# Shaping an antibody Fv against a DUF3024 domain

A valine at the very end of the target's chain lay between the VH and VL loops of the starting antibody. The target was a DUF3024 domain-containing protein, and the binder was an Fv. All structures and outcomes here were predicted by computation, and none was measured.

Target sequence: MAPWVYDPQSGGVKIPPRIFDEICKKAEIFASSRAWYPKTQLKLRFKSQFCYVDTFEEGDLRLMPLCRLRHFNQERWSFAVFTYGNERYEPCWFPDGKSEGTLEAALEVCEQFIV

Starting Fv: VH: QVQLVQSGAEVKKPGASVKVSCKASGYTFTKYAISWVRQAPGQGLEWMGVIMVNVLLEYAQKLQGRVTMTTDTSTSTAYMELRSLRSDDTAVYYCARGGVHRMDVWGQGTTVTVSS VL: DIQMTQSPSSLSASVGDRVTITCRASEDIIRFLSWYQQKPGKAPKLLIYAASRLQTGVPSRFSGSGSGTDFTLTISSLQPEDFATYYCQQSYDGGTFGQGTKLEIK

Predicted structure:
């Protein structure tokens, strides 16, 4: 059980398709600076206010859920980590205690769960 | 240099509590989880739980209700408290940096002895 | 609960031997498996994470393989300092360790 889970089940703003490429670029720039890259890479999917982030290994296209990001604007995101034991996205606070942060801040937390 | 330094050995009676500290240095404390693992004499490793400041707190089901894991970010210190001690809680208690997936730096261990 | 079974429980081998230790999960854990080495009186040391990724600073004679339910730790050329107990750990749901494999050097 993750008793520190904050669940912002409501709210968020549909991600305009015109910014999908920009979000993907930010995620790729983040990933390219990390020790797990390029052996592990990120794949993003967009649905309404959500950006789903999956991982895959180089040379293997099987996707493994990592997290789901909820969009408020380009500078304000909340996140949920996928838990394999429960098979669900569990909302989290950021380490500084806030419910929202930048895309990169959310990815930096979620990378702790990359396998 | 990443380092985890644990508090010293403890001798306790059944029914008491113990609180083991784990002071981290050499990295940004809030960016990593801290896991706790114990090992009874002559036995294998047993995972106790994990804490990541504001993000994650999970206890092993066997210990639910008897264990509390906390942090103090101002001192970069994690704590594990085990209550209602029994003789079979005698073990070496380890903290480790990282979530359950990758515990990459370990403390030196704290021996807790529970005896009448 | 996911159970982890290691084989063998103990083994003896000579310096230079290729050693294989296996770990079997009671459920499909994908690649959520790590291997630890522990010497007497010392804290465990991470060797392999995500089934096959070598931890920084671990000699390349150590390797891990497998996915799903069957996993293997291999030491390609056993060295005297490899005398230790080895543990696998699943991290798919909670963090269950195997019972350990004691490796003795002849």
């Amino acid at each position: 059980m993750a008793p520190w889970v904050y669940d912002p089940q409501s709210g968020g703003v549909k991600i305009p398709p015109r910014i999908f490429d920009e979000i993907c670029k930010k995620a790729e720039i983040f990933a390219s600076s990390r020790a797990w890259y390029p052996k592990t890479q990120l794949k993003l999917r967009f649905k309404s206010q959500f950006c789903y982030v999956d991982t895959f290994e180089e040379g293997d296209l099987r996707l493994m859920p990592l997290c789901r990001l909820r969009h408020f604007n380009q500078e304000r995101w909340s996140f949920a980590v996928f838990t394999y034991g429960n098979e669900r996205y569990e909302p989290c606070w950021f380490p500084d205690g806030k419910s929202e942060g930048t895309l990169e801040a959310a990815l930096e937390v979620c990378e702790q769960f990359i396998v | 240099q990443v380092q985890l330094v644990q508090s010293g050995a403890e001798v306790k009676k059944p029914g008491a509590s113990v609180k083991v500290s784990c002071k981290a240095s050499g990295y940004t404390f809030t960016k990593y989880a801290i896991s706790w693992v114990r090992q009874a004499p002559g036995q294998g490793l047993e995972w106790m739980g994990v804490i990541m400041v504001n993000v994650l707190l999970e206890y092993a089901q066997k210990l639910q209700g008897r264990v509390t894991m906390t942090t103090d970010t101002s001192t970069s210190t994690a704590y594990m408290e085990l209550r209602s001690l029994r003789s079979d809680d005698t073990a070496v208690y380890y903290c480790a940096r990282g979530g359950v997936h990758r515990m990459d730096v370990w403390g030196q261990g704290t021996t807790v002895t529970v005896s009448s | 609960d996911i159970q982890m079974t290691q084989s063998p429980s103990s083994l003896s081998a000579s310096v230079g031997d290729r050693v294989t230790i296996t770990c079997r999960a009671s459920e499909d854990i994908i690649r959520f498996l790590s291997w630890y080495q522990q010497k007497p009186g010392k804290a465990p040391k991470l060797l392999i994470y995500a089934a096959s990724r070598l931890q920084t600073g671990v000699p390349s004679r150590f390797s891990g393989s497998g996915s799903g339910t069957d996993f293997t730790l291999t030491i390609s050329s056993l060295q005297p300092e490899d005398f230790a107990t080895y543990y696998c750990q699943q991290s798919y749901d909670g963090g269950t360790f195997g019972q350990g494999t004691k490796l003795e050097i002849k």

Numbering runs sequentially along each chain, and residues without a VH or VL label belong to the target. Each design was built on, and compared with, the best so far, called the template.

## 1. VH Leu57

Mutating VH leucine 57 to valine gave a design expected to be a weaker binder. The leucine, in CDR-H2, had packed against Pro3, whereas valine made no lasting contact. Valine is also hydrophobic but is shorter, and probably could not reach the proline.

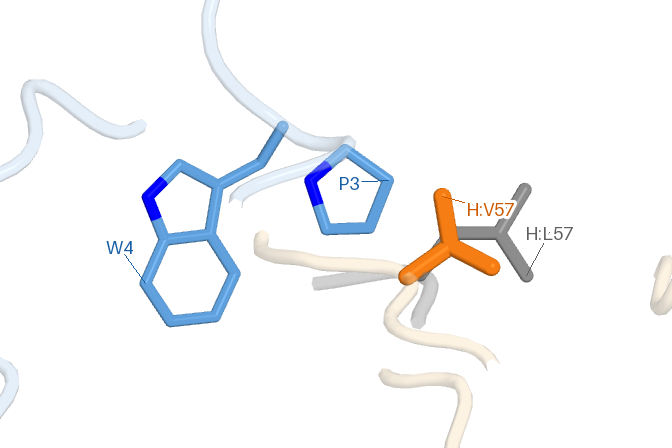
VH leucine 57 to valine near Pro3 and Trp4, with the old side chain gray, the new one orange and target residues blue. Dashes in these pictures mark polar contacts in a single prediction; the text counts only contacts that most of the models share.

## 2. VL Arg31

With VL arginine 31 changed to asparagine, weaker binding was expected. This CDR-L1 arginine had formed a salt bridge with Glu57, despite lying near the like-charged Arg62. Asparagine only grazed Glu57 and Val115. Elsewhere, VH Val55 gained Phe113 and VH Leu57 lost Pro3. The salt bridge was apparently worth more than any relief from repulsion.

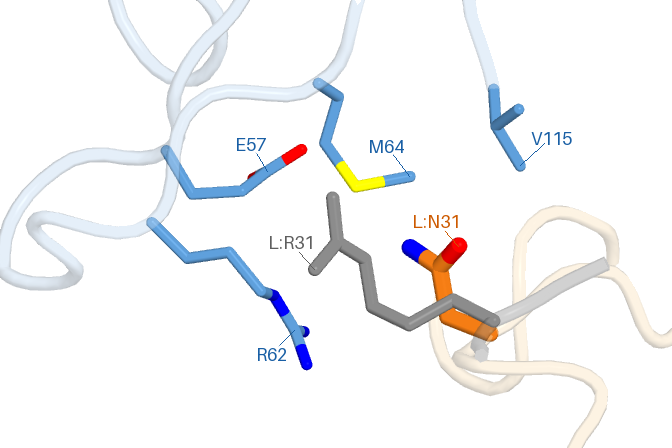
VL arginine 31 to asparagine, with Glu57, Arg62, Met64 and Val115.

## 3. VH Leu57

VH leucine 57 to phenylalanine was expected to make a far weaker binder. No reliable pose emerged, so the ring's contacts were unknown. Since valine had also fared poorly, the space beside Pro3 may have suited leucine's particular length and shape.

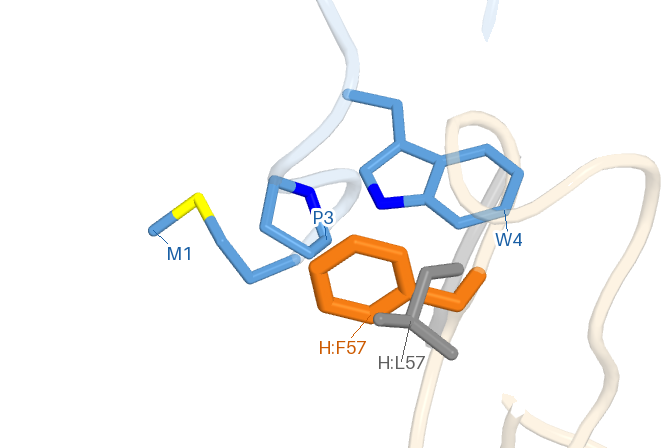
VH leucine 57 to phenylalanine, overlaid on the template's pose, with Met1, Pro3 and Trp4.

## 4. VL Phe32 and VL Arg53

Together, VL phenylalanine 32 to tyrosine and VL arginine 53 to histidine yielded a much weaker predicted binder, with no dependable pose. The CDR-L1 phenylalanine had rested against Met64, Tyr84 and Val115. The CDR-L2 arginine had hydrogen-bonded to Thr40 and formed a salt bridge with Glu57. An added hydroxyl might disturb the hydrophobic patch, and a shorter, mostly neutral histidine might miss the glutamate, but the effects could not be separated.

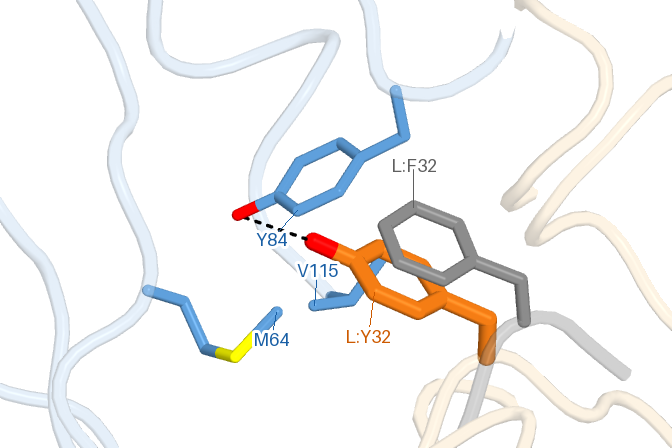
VL phenylalanine 32 to tyrosine, with Met64, Tyr84 and Val115.

## 5. VL Arg53

Expected binding fell sharply when VL arginine 53 became glutamate. The complex could not be modelled with confidence. A negative charge might have favored nearby Lys39, but it would also have faced Glu57, the arginine's salt-bridge partner. Pairing with Glu57 seemed to matter more.

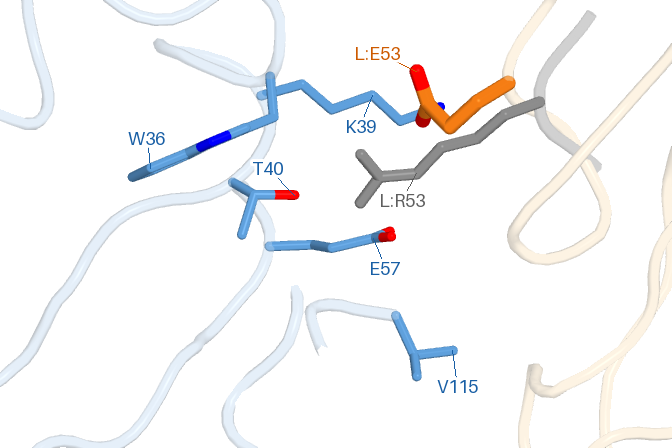
VL arginine 53 to glutamate, with Trp36, Lys39, Thr40, Glu57 and Val115.

## 6. VH Ile51 and VL Phe32

The design combining VH isoleucine 51 to leucine with VL phenylalanine 32 to tyrosine was expected to bind far more weakly. Its pose was uncertain. VH Ile51 had made no persistent target contact, so suspicion fell again on placing a hydroxyl among Met64, Tyr84 and Val115. The tyrosine was not tested alone, however, and the leucine could have reshaped CDR-H2.

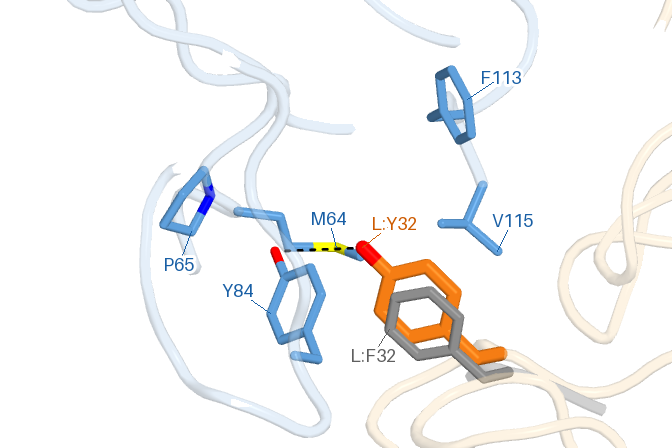
VL phenylalanine 32 to tyrosine, with Met64, Pro65, Tyr84, Phe113 and Val115.

## 7. VH Leu56 and VH Leu57

A far weaker binder was expected from VH leucine 56 to alanine plus VH leucine 57 to tryptophan. These CDR-H2 leucines had touched Phe113 and Pro3, respectively, and the variant had no trustworthy pose. Alanine offers little surface to an aromatic ring, while tryptophan adds bulk where phenylalanine had already done badly. Either could have contributed.

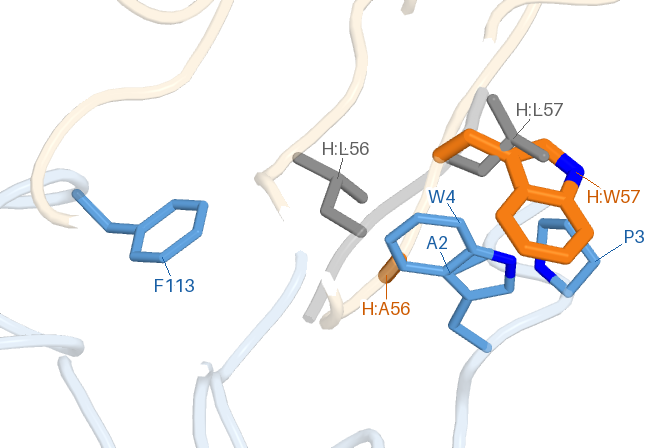
VH leucine 56 to alanine and leucine 57 to tryptophan, overlaid on the template's pose, with Ala2, Pro3, Trp4 and Phe113.

## 8. VH Asn54 and VL Arg53

Pairing VH asparagine 54 to tyrosine with VL arginine 53 to glutamine greatly weakened expected binding and left the pose unresolved. The CDR-H2 asparagine had hydrogen-bonded to the backbone of Pro95 and nestled against Pro95 and Gly97. A large ring would struggle to copy that close fit, and neutral glutamine cannot form a salt bridge with Glu57. Neither mutation could be singled out.

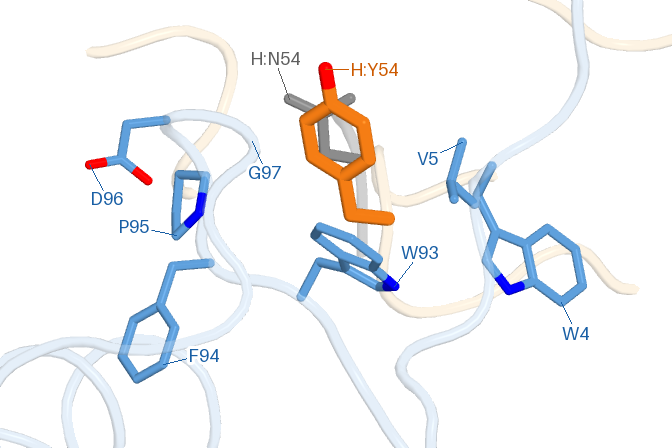
VH asparagine 54 to tyrosine, with Trp4, Val5 and the loop from Trp93 to Gly97.

## 9. VH Lys31

Changing VH lysine 31 to phenylalanine produced a much weaker predicted binder. The CDR-H1 lysine had formed a salt bridge with Glu108, on a target helix. No credible pose was found for the variant, plausibly because an uncharged ring was a poor partner for that carboxylate.

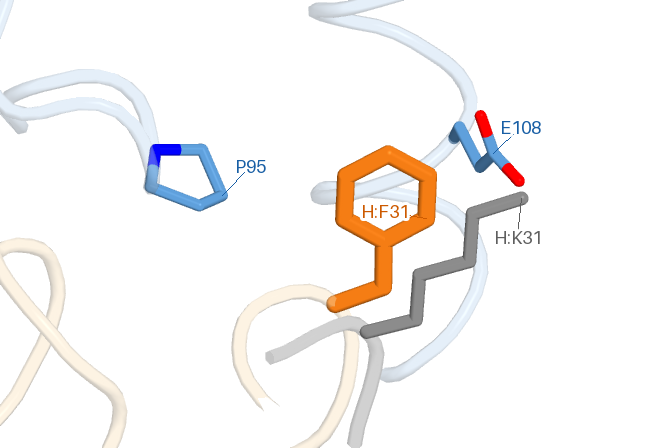
VH lysine 31 to phenylalanine, with Pro95 and Glu108.

## 10. VL Phe32

VL phenylalanine 32 to glutamate was expected to be a far weaker binder, and its placement on the target was unreliable. The mutation removed the ring that had covered Met64, Tyr84 and Val115. Burying a charge there would be costly, so the result supported a preference for a nonpolar side chain.

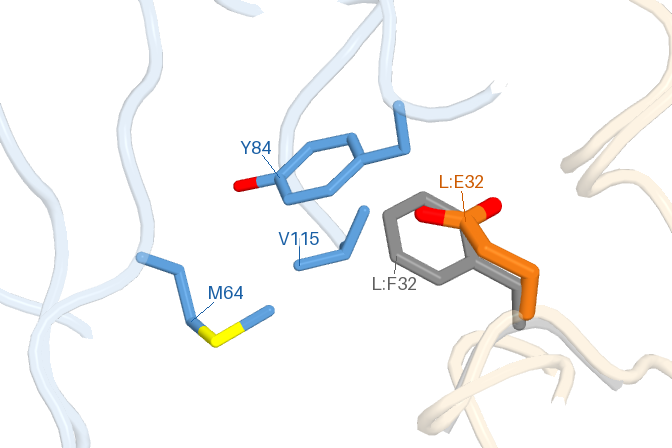
VL phenylalanine 32 to glutamate, with Met64, Tyr84 and Val115.

## 11. VL Ile30

Replacing VL isoleucine 30 with serine led to a weaker expected binder. Isoleucine had packed on Met64 and Tyr84 from CDR-L1, but serine merely brushed Met64. The small, polar side chain probably left part of this hydrophobic patch uncovered.

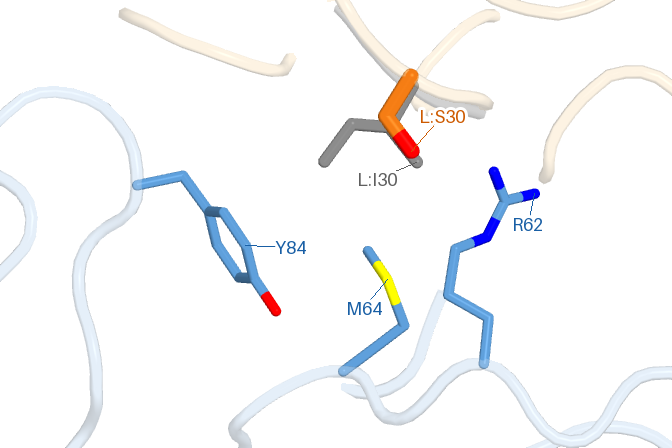
VL isoleucine 30 to serine, with Arg62, Met64 and Tyr84.

## 12. VL Tyr92

For VL tyrosine 92 to tryptophan, the expectation was much weaker binding. The CDR-L3 tyrosine had leaned on Tyr84 while its backbone hydrogen-bonded to that of Gly85. The variant lacked a convincing pose. Tryptophan could in principle make the same backbone bond, so its larger ring system may have been the obstacle.

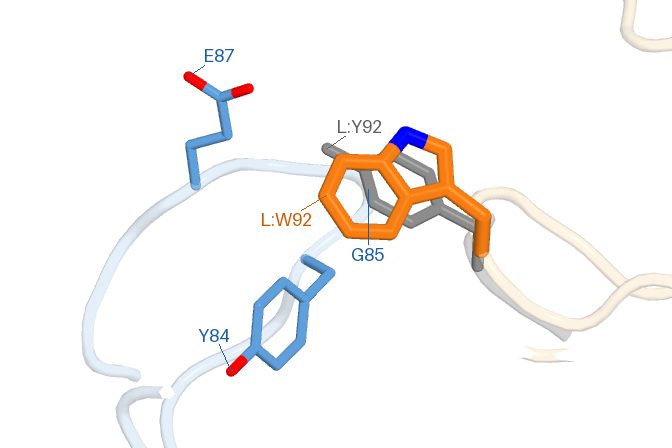
VL tyrosine 92 to tryptophan, with Tyr84, Gly85 and Glu87.

## 13. VH His101

VH histidine 101 to aspartate left the design a far weaker predicted binder. The CDR-H3 histidine had packed against Phe113 and Val115, while aspartate only skimmed Gln112 and Ile114. VH Asn54 also lost Gly97, and VH Leu57 lost Pro3. A short, charged side chain likely made a poor substitute for a ring against the target's hydrophobic tail.

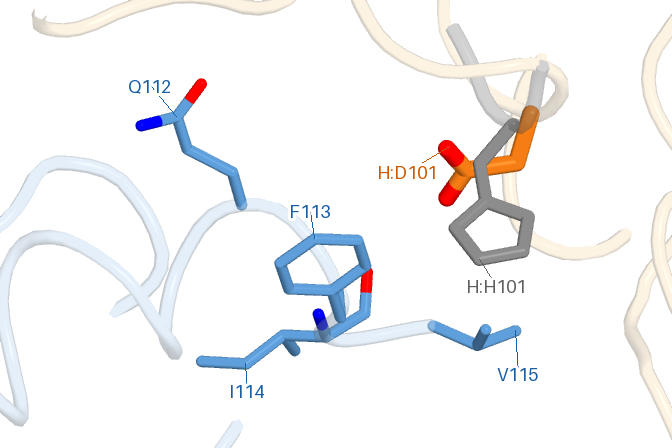
VH histidine 101 to aspartate, with Gln112, Phe113, Ile114 and Val115.

## 14. VH Arg102

Mutating VH arginine 102 to tyrosine gave a design expected to be a stronger binder, and it became the template. The arginine had made no stable target contact, and the tyrosine touched Gln112 only lightly. However, VH Val100 now packed on Gln112 and formed a backbone-to-backbone hydrogen bond with it, and VH Val55 gained Phe113. The tyrosine may therefore have acted indirectly, by settling CDR-H3 against the helix. VH Leu57 lost Pro3, so that contact alone could not explain the earlier results at position 57.

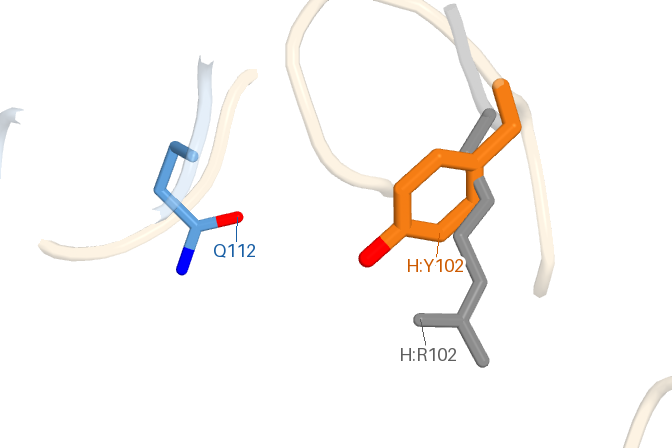
VH arginine 102 to tyrosine, with Gln112.

## 15. VH Glu58 and VH Gly99

With VH glutamate 58 to lysine and VH glycine 99 to serine added, the expected binding was stronger than the template's, and both mutations were kept. Position 58, in CDR-H2, made no lasting target contact before or after. In CDR-H3, serine packed on Gln112, which glycine had scarcely reached, although VH Tyr32 lost its own contact with that residue. Serine may have filled a gap or stiffened the loop, but the charge reversal could also have helped.

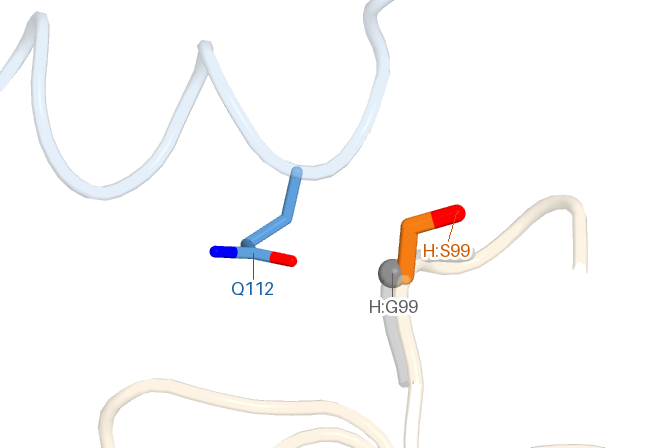
VH glycine 99 to serine, with Gln112.

## What the target wants from a binder

Design 15 was the best overall, carrying VH Lys58, Ser99 and Tyr102. It had a confidently modelled interface and was expected to be a far stronger binder than the starting Fv.

Final Fv: VH: QVQLVQSGAEVKKPGASVKVSCKASGYTFTKYAISWVRQAPGQGLEWMGVIMVNVLLKYAQKLQGRVTMTTDTSTSTAYMELRSLRSDDTAVYYCARGSVHYMDVWGQGTTVTVSS VL: DIQMTQSPSSLSASVGDRVTITCRASEDIIRFLSWYQQKPGKAPKLLIYAASRLQTGVPSRFSGSGSGTDFTLTISSLQPEDFATYYCQQSYDGGTFGQGTKLEIK

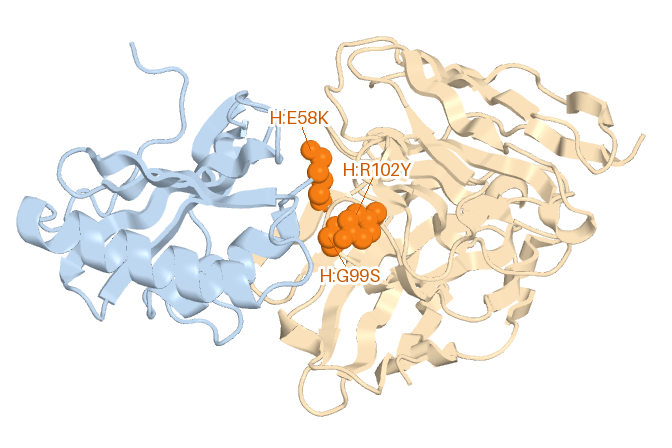
The final complex, with the target pale blue, the binder pale orange and side chains that differ from the start as orange spheres.

The predictions favored hydrophobic cover for Met64, Tyr84 and Val115, supplied by VL Ile30 and Phe32, with VL Tyr92 beside Tyr84. They also favored long, positive side chains facing the glutamates: VL Arg31 and Arg53 at Glu57, and VH Lys31 at Glu108.

Around Gln112 and Phe113, the preferred design had a close-fitting CDR-H3, with small VH Ser99, backbone hydrogen bonding from VH Val100, the ring of VH His101, and VH Tyr102 alongside. In CDR-H2, aliphatic VH Val55 and Leu56 met Phe113 and compact VH Asn54 bonded to Pro95, though these were never varied alone.

The predictions argued against giving up the salt bridges, placing polar or acidic groups on the hydrophobic surfaces, replacing VH Leu57, or enlarging VL Tyr92. The gains came from mutations at positions that had made little or no contact, with the main anchors left in place.